What gives this site its character? A leucine, L38 in the target's numbering once the sequence below is laid out: a greasy side chain in a loop, with polar residues on both sides of it.

The target is the DUF4258 domain-containing protein from Candidatus Roizmanbacteria: MRVVYSPHLKDRIKIRNFNENDPRVIFYRADKKYFDTLQNSNISIKNLIYNGAKQQLMKAFIYDKISNSVIIKTIHVESNQEIINRLKIGRYIKR

The binder is an antibody Fv, and its starting VH and VL are: VH: QVQLVQSGAEVKKPGSSVKVSCKASGGISWFRSGMISWVRQAPGQGLEWMGGIVPIINIANYAQKFQGRVTITADESTSTAYMELSSLRSEDTAVYYCARFGKYDDDDVWGQGTTVTVSS VL: DIQMTQSPSSVSTSVGDRVTITCRASQDIRYDLAWYQQKPGKAPKLLIYDAYFLASGVPSRFSGSGSGTDFTLTISTLQPEDFATYYCQQIYHIPPTFGGGTKVDIK

The two are predicted to dock like this:
Amino acid sequence: MRVVYSPHLKDRIKIRNFNENDPRVIFYRADKKYFDTLQNSNISIKNLIYNGAKQQLMKAFIYDKISNSVIIKTIHVESNQEIINRLKIGRYIKR
Amino acid sequence: QVQLVQSGAEVKKPGSSVKVSCKASGGISWFRSGMISWVRQAPGQGLEWMGGIVPIINIANYAQKFQGRVTITADESTSTAYMELSSLRSEDTAVYYCARFGKYDDDDVWGQGTTVTVSS
Amino acid sequence: DIQMTQSPSSVSTSVGDRVTITCRASQDIRYDLAWYQQKPGKAPKLLIYDAYFLASGVPSRFSGSGSGTDFTLTISTLQPEDFATYYCQQIYHIPPTFGGGTKVDIK
Repeated sequence: MRVVYSPHLKDRIKIRNFNENDPRVIFYRADKKYFDTLQNSNISIKNLIYNGAKQQLMKAFIYDKISNSVIIKTIHVESNQEIINRLKIGRYIKR
Repeated sequence: QVQLVQSGAEVKKPGSSVKVSCKASGGISWFRSGMISWVRQAPGQGLEWMGGIVPIINIANYAQKFQGRVTITADESTSTAYMELSSLRSEDTAVYYCARFGKYDDDDVWGQGTTVTVSS
Repeated sequence: DIQMTQSPSSVSTSVGDRVTITCRASQDIRYDLAWYQQKPGKAPKLLIYDAYFLASGVPSRFSGSGSGTDFTLTISTLQPEDFATYYCQQIYHIPPTFGGGTKVDIK
């Protein structure tokens, strides 16, 4: 199954100076996995070096059955409090 | 191909309650894993999210405007979600949709709408 | 709650025209914006998700742009079937909220 970066993800990597390989690393080596029940998308989270410090990076992805590929949609720095809040209200569920 | 099929139109008196059903025609896995939302639209007005439920964890969330008057439930055995709105007023006259918001190859799915008319 | 302000509220236009609709969020919603089309008596239909991506079967004359707080839906060459009401929606936070709508009518 092929991993593809969305146009939004490519822009975000460039604009926010993310490591170009980090979304793939997060996909293959996630520390935590969730499903976003509102957006209907898969969430992977991993602690990586970003801006000189270890930070929690999140990416969202989907499966595209037509192209037989995984589309990585975005990447963000993600706070533990935001994850906790989303789990509490049932927006995120563990995978 | 998944569909959401809603119960029929209702005419209600002020002060009563209405319960609208929303049955998924797809697989049980699809129904249980995502949020089933309720969105209403008064005549000539915009779309208003009322609340939603994630059946697998049985957690519902409500818009603050409807907190205390709306109850959203799900029955996994029948793949059916329910929305009950109590203490009805004339301004609750609207079309009520159930929906699962979607992306990519999981396109959005909306029920056909249920017209609820509140009149004396 | 995140307020979505959509403009214009209506536009009178002709087949072949370029139509631009804007949506502003009261706070940063990243790219978590959807655009819907609704015709009278019908449920809304998803046109664009994540601000940019066309939903399945949506013609390429529709495009989306923006991030953060300011978003735009563009219809490059309006067709007769595009006369409808259009809504933006944020899905960044619960409650997901809609813009007030833009009615696109024949001039």

Numbering runs sequentially along each chain, not by an antibody scheme. Every structure and outcome here is computed, not measured, so experiments may disagree.

How does the starting binder hold the site? VH F101, VL I91 and VL P96 pack on target L38, while VL D32 and the backbone of VL I91 hydrogen-bond to target Q39. Around that centre, VH M35 pairs with T37 through backbone atoms, VH N61 bonds to the backbone of I89, VL R30 reaches H76, and VL D50 forms a salt bridge with K73.

Would VH V54A + VH I56V + VH D105S be a step backward for this binder?

Yes, binding is predicted to worsen by a large margin, so the parent sequence stays. In CDR-H2, A54 still touches target T37 as V54 did, and V56 now packs on F35, which I56 only grazed. In CDR-H3, S105 loses D105's slight contact with Y63 and K65. The whole pose shifts: VH I59 leaves I89 and G90, and VH R100 loses its hydrogen bond to N40. Smaller side chains may hold the original pose less firmly, but the three substitutions can't be separated.

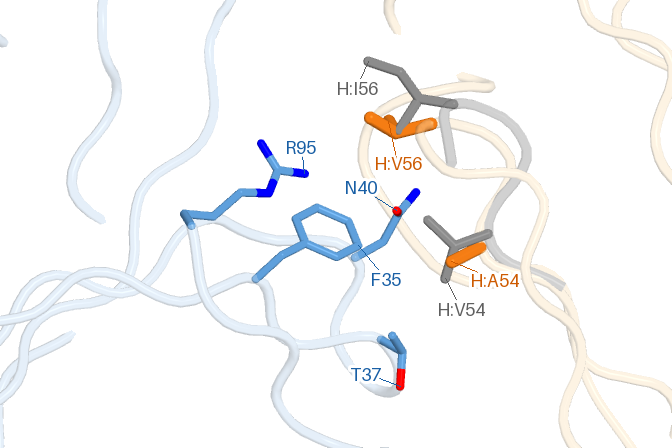
VH V54A and I56V near target F35, T37 and N40, with the old side chains in gray, the new in orange, the target in blue, and the old binder laid onto the new pose. Dashes in these pictures mark polar contacts in a single prediction; the text goes by what most predictions agree on, which may be fewer bonds.

What is the expected affinity change for the VH N61I + VL D50L + VL I94Y mutant?

A large decrease, and the parent sequence is kept. N61 in CDR-H2 bonds to the backbone of target I89; I61 merely brushes that residue. In CDR-L2, L50 still packs on K73 but gives up D50's salt bridge. In CDR-L3, Y94 trades I89 for L38 and a hydrogen bond to T37, keeping R91. Two polar partners are replaced by greasy side chains, a likely part of the cost, though the blame can't be divided.

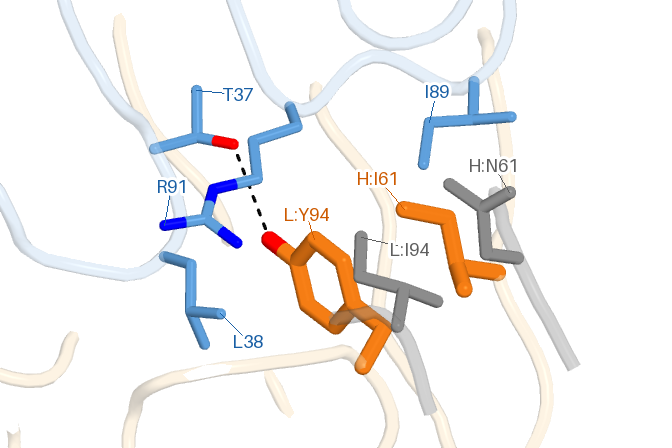
VL I94Y and VH N61I, with target T37, L38, I89 and R91.

Imagine a mutant that differs from the parent sequence only by VL Y52F. How would its affinity for the target compare?

Roughly unchanged, by prediction, so the parent sequence stays. Residue 52 sits in CDR-L2 beside target H8. Y52 touches it lightly, and F52 packs on it a little more fully. The substitution removes only a hydroxyl and keeps the aromatic ring, which probably explains the small effect.

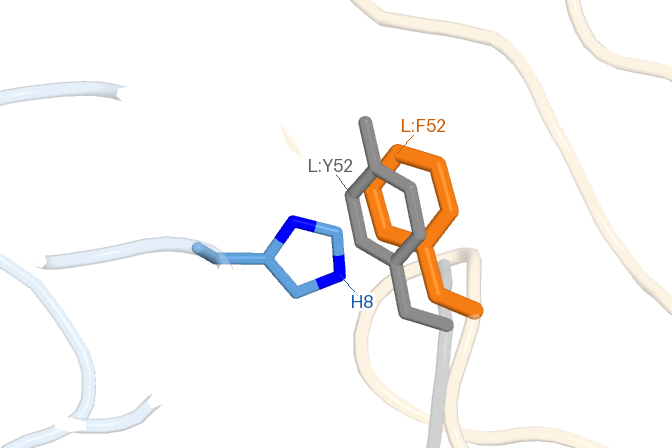
VL Y52F beside target H8.

Is VH D105E a better or a worse binder?

Neither; the mutant is predicted to stay comparable, and the parent sequence is kept. D105 in CDR-H3 lies at the edge, lightly touching target Y63 and K65. E105 keeps the negative charge and a faint contact with K65 alone. With the charge preserved and so little contact at stake, a flat result is unsurprising.

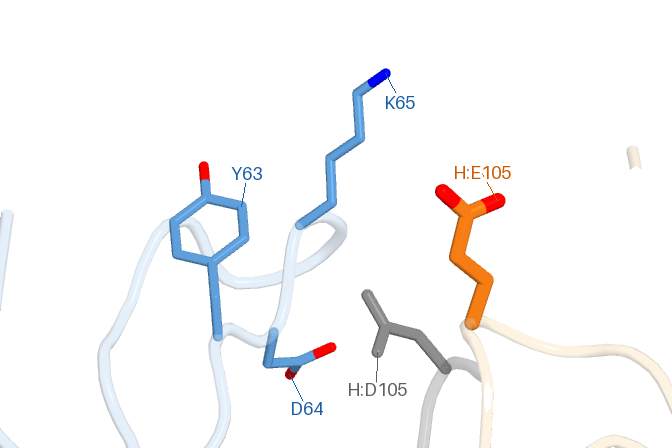
VH D105E near target Y63, D64 and K65.

Is VH N61F + VH K103Q + VL F53R deleterious to binding of the target?

Yes, strongly so in the prediction, and the parent sequence stands. F61 packs on target I89 and G90 but cannot replace N61's side-chain bond to the I89 backbone. In CDR-H3, Q103 gains a hydrogen bond to K73. In CDR-L2, R53 only skims S6 and P7, where F53 packed. VH M35 also loses its packing on T37. The missing N61 bond may contribute, but this mutant doesn't isolate it.

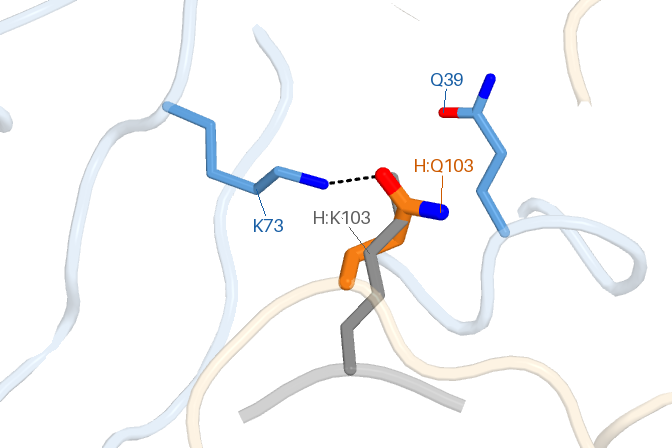
VH K103Q, with target Q39 and K73.

What is the impact of VL I94V on the binding strength of this binder?

Binding strength is predicted to be unaffected, so the parent sequence remains. I94 in CDR-L3 packs on target I89 and R91; the shorter V94 keeps I89 and lets R91 go. Elsewhere VL R30 picks up a salt bridge with E82. V94 is still greasy, which probably suffices beside I89.

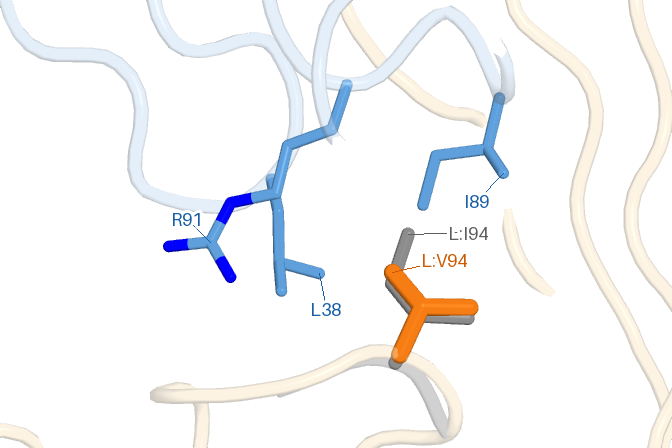
VL I94V, with target L38, I89 and R91.

Would VH I57V + VH D106P + VL I94Q be a step backward?

Yes, a big one by prediction, and the parent sequence is retained. In CDR-H2, I57 packs on target G90 and I93, whereas V57 ends up against N40. In CDR-H3, P106 gains contact with H8, where D106 had none. Q94 leaves I89 and R91 for L38. The pose shifts, and VH R100 and VL R30 lose their bonds to N40 and H76. A polar Q94 likely suits the greasy I89 poorly, but three substitutions share the result.

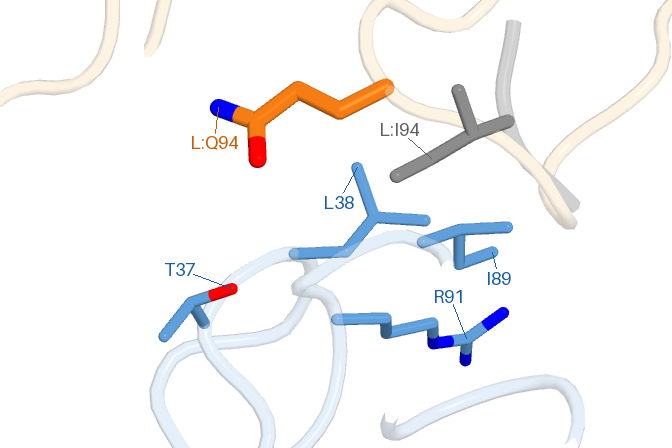
VL I94Q, with target T37, L38, I89 and R91.

What affinity change is expected for VH Y104R + VL I91L + VL H93N?

An increase, and this mutant becomes the parent sequence. In CDR-H3, R104 packs on target I62, where Y104 had no steady contact. In CDR-L3, L91 keeps everything I91 had: packing on L38 and Q39, and backbone bonds to Q39 and R91. N93 grazes the same residues as H93. VH D107 newly bonds to N40, and VL R30 to E82, while VH I59 loses I89. The added contacts may help, but no single substitution can claim the gain.

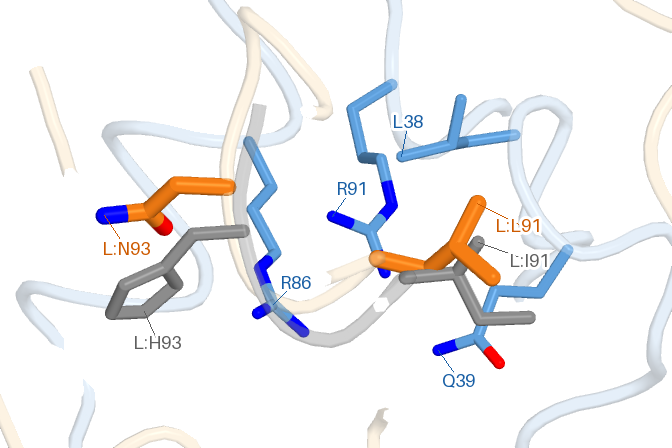
VL I91L and H93N, with target L38, Q39, R86 and R91.

Picture the new parent sequence with only VH D107T. How would its affinity compare?

About the same, according to the prediction; the parent sequence stays. D107 in CDR-H3 hydrogen-bonds to target N40 and packs on it. T107 does neither, and VH R104 also lets go of I62. Losing these contacts at no visible cost suggests that the D107 bond contributes little.

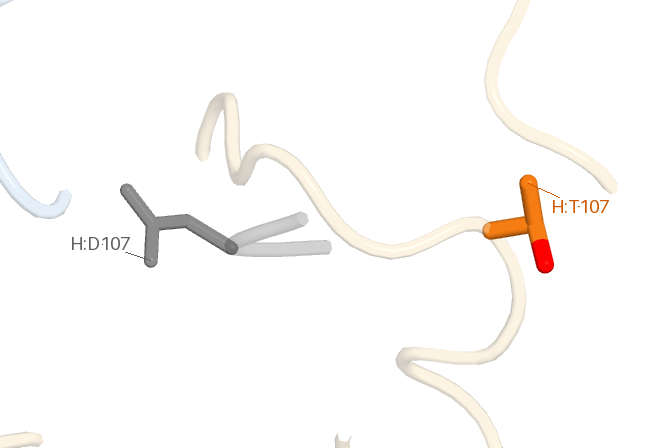
VH D107T, with the old binder laid onto the new pose and no target residue close enough to be drawn.

Does VH I59K + VH R104Y + VL Y92K turn this into a better or a worse binder?

Neither, by prediction, and the parent sequence is kept. In CDR-H2, K59 packs on target I89 instead of G90. Y104 packs on S41, I62 and K73, a wider footprint than R104's. K92 in CDR-L3 keeps the bonds to R86 and R91, as expected when the binder's backbone makes them. Opposing effects could be hidden in this combination.

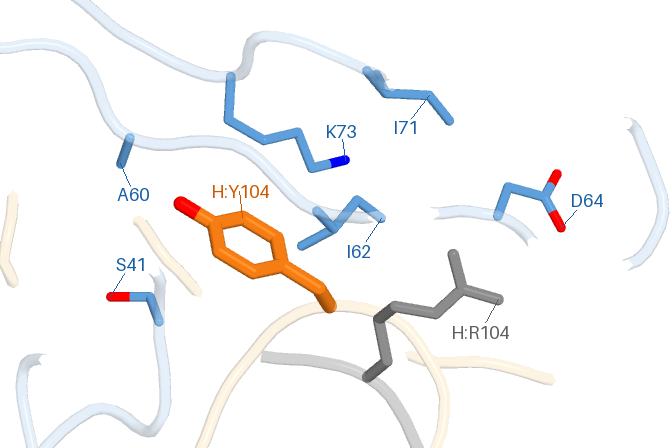
VH R104Y, with target S41, A60, I62, D64, I71 and K73.

Is VH S33K + VL F53D + VL Y92K deleterious to binding?

No; it is predicted to be advantageous, and the mutant becomes the parent sequence. In CDR-H1, K33 packs on target F35, which S33 barely met. In CDR-L2, D53 keeps F53's contact with H8 but not its packing on K73. K92 again preserves the backbone bonds to R86 and R91. A negative charge near K73 is plausibly favorable, though the gain belongs to the trio.

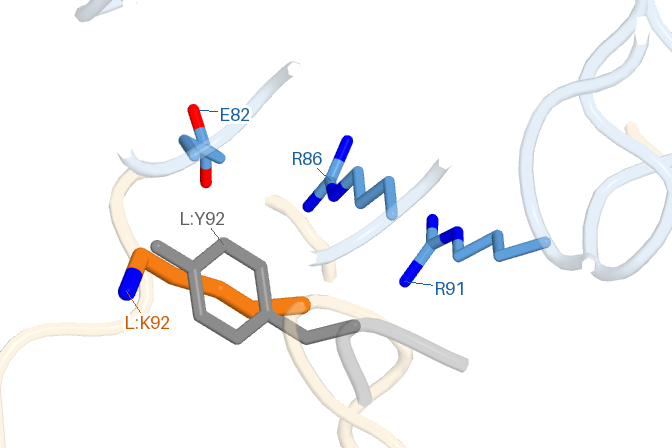
VL Y92K, with target E82, R86 and R91.

What does VL Y49R do to the binding strength?

Binding strength is predicted to increase, and R49 is carried forward in the parent sequence. Y49, a framework residue, hydrogen-bonds to target K73 and packs on it; R49 has no steady target contact. VH R100 and VH F101 also lose N40 and L38. The contacts don't explain this gain.

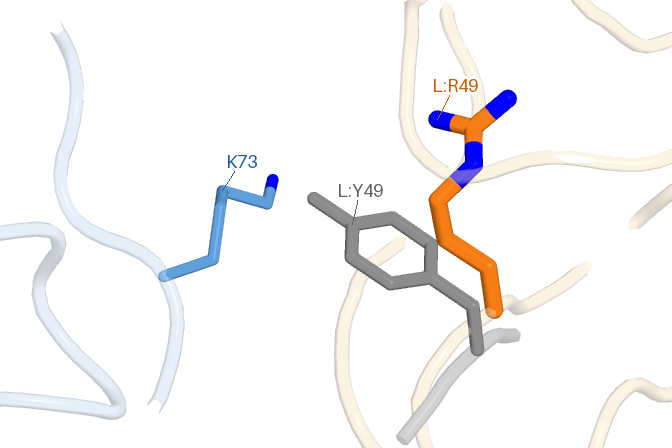
VL Y49R near target K73.

Would VH R104Y, now on its own, be a step backward?

Yes, binding is predicted to worsen, so R104 stays in the parent sequence. Y104 packs on target S41, I62 and K73, where R104 meets only I62. VH R100 regains N40 and VH I59 regains G90, but VH D107 loses N40. More contacts with a poorer result means the contact list isn't the explanation; the lost positive charge may matter.

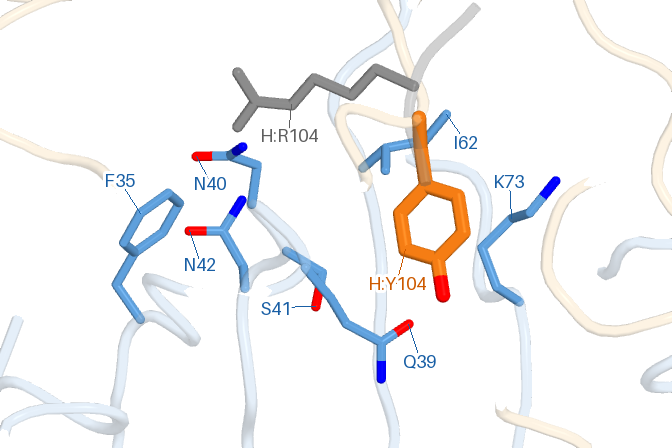
VH R104Y, with target S41, N42, I62 and K73 among the residues drawn.

What affinity change is expected for VH K33V + VH M35L + VH G102W?

A large decrease, leaving the parent sequence in place. V33 still packs on target F35, and L35 keeps the backbone pairing with T37 but loses M35's packing on L38. In CDR-H3, W102 packs on N40, where G102 made only light contact. Nearby, VH K103 loses its backbone pairing with Q39 and its packing on S41. Tryptophan's bulk may disturb that loop, though the substitutions came together.

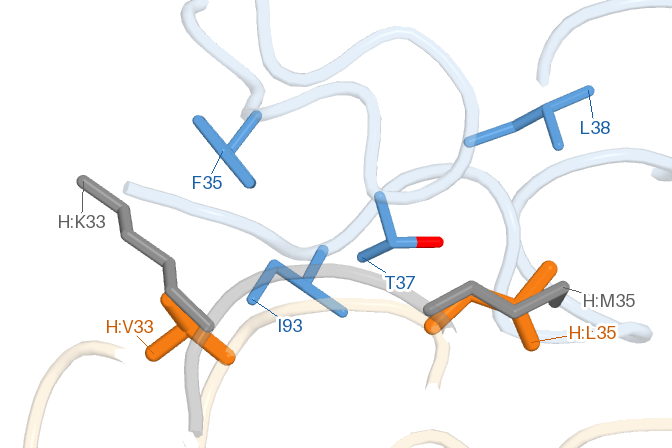
VH K33V and M35L, with target F35, T37, L38 and I93.

Imagine the parent sequence with VH K33F + VH I57L + VL L91K. How would its affinity compare?

Comparable, by prediction, and the parent sequence is unchanged. F33 packs on target F35 as K33 did, and L57 keeps I57's contacts with G90 and I93. K91 holds Q39 by packing and R91 by a backbone bond, but drops L38 and the backbone bond to Q39. VL D32 loses Q39 too, while VH F101 returns to L38. The gains and losses may offset each other.

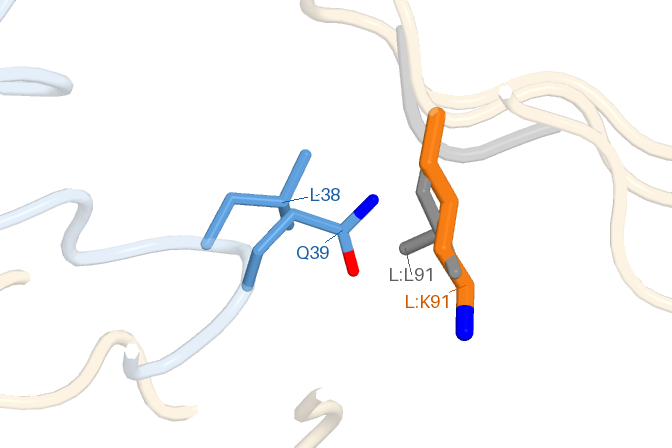
VL L91K, with target L38 and Q39.

Does VH F101L + VH G102D + VH D107F make a better or a worse binder?

A much worse one, by prediction; the parent sequence stays. All three lie in CDR-H3. L101 brushes only target L38, where F101 also grazed Q39 and N40. D102 packs on Q39 and N40 and bonds to N40, while F107 loses D107's contact with N40. VH M35 leaves L38, and VH K103 leaves S41. The rearranged contacts may be part of the cost, but no one substitution can be blamed.

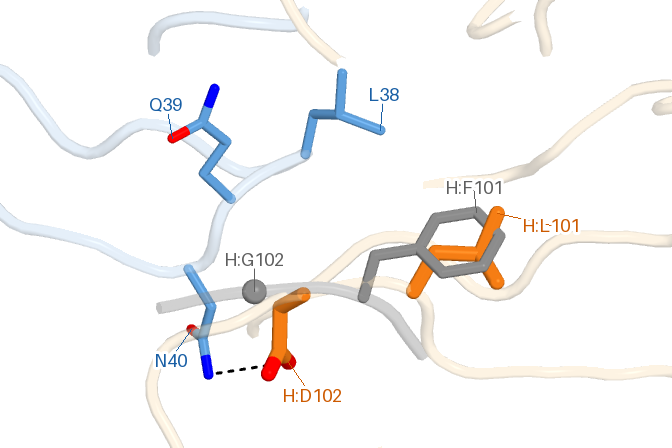
VH G102D and F101L, with target L38, Q39 and N40.

Is VL Y52S deleterious to binding of the target?

No, the prediction is neutral, and the parent sequence is kept. Y52 packs on target H8; S52 hydrogen-bonds to it instead. VL S67 also gains a bond to R16. A polar contact seems able to stand in for the aromatic one here.

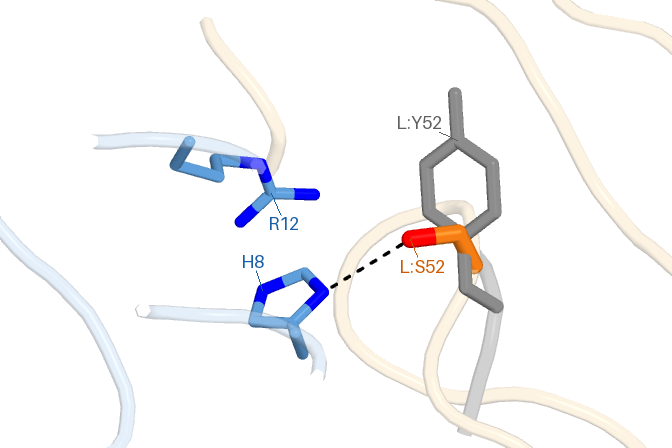
VL Y52S, with target H8 and R12.

Which sequence is the overall best? The one carrying VH S33K + VH Y104R + VL Y49R + VL F53D + VL I91L + VL Y92K + VL H93N, predicted to bind far better than the start: VH: QVQLVQSGAEVKKPGSSVKVSCKASGGISWFRKGMISWVRQAPGQGLEWMGGIVPIINIANYAQKFQGRVTITADESTSTAYMELSSLRSEDTAVYYCARFGKRDDDDVWGQGTTVTVSS VL: DIQMTQSPSSVSTSVGDRVTITCRASQDIRYDLAWYQQKPGKAPKLLIRDAYDLASGVPSRFSGSGSGTDFTLTISTLQPEDFATYYCQQLKNIPPTFGGGTKVDIK

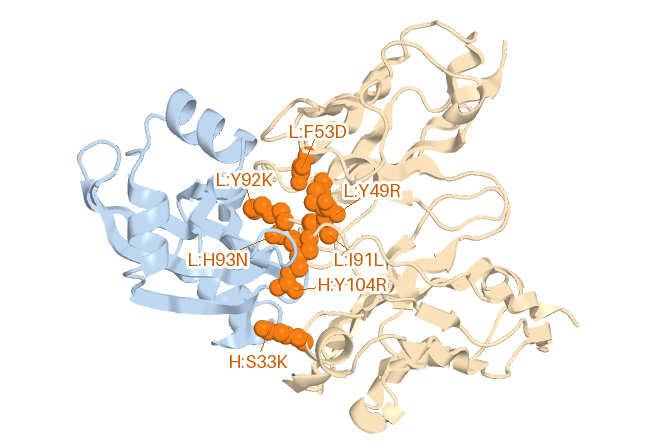
The whole final complex, with the target in pale blue, the binder in pale orange, and side chains that differ from the start as orange spheres.

What, then, does this target want from a binder? The predictions favor a greasy CDR-L3 surface against L38 and I89: leucine at VL 91, and isoleucine or valine at VL 94. Lysine at VL 91 was tolerated in one combination; tyrosine and glutamine at VL 94 appeared only in losing ones. They also favor asparagine at VH 61, whose side chain bonds to the I89 backbone; both greasy replacements came in much weaker mutants, always with other changes. Arginine at VH 104 is the best-supported charge, since tyrosine alone weakened the prediction. Aspartate at VL 53 forms a salt bridge with K73 in the final model, and arginine at VL 49 helps for reasons the contacts don't show. Glycine at VH 102 looks worth keeping, because both replacements sat in poor combinations. VL 52 and VH 107 look forgiving of single changes. Above all, avoid counting contacts as proof: some mutants gain them and are still predicted to bind worse.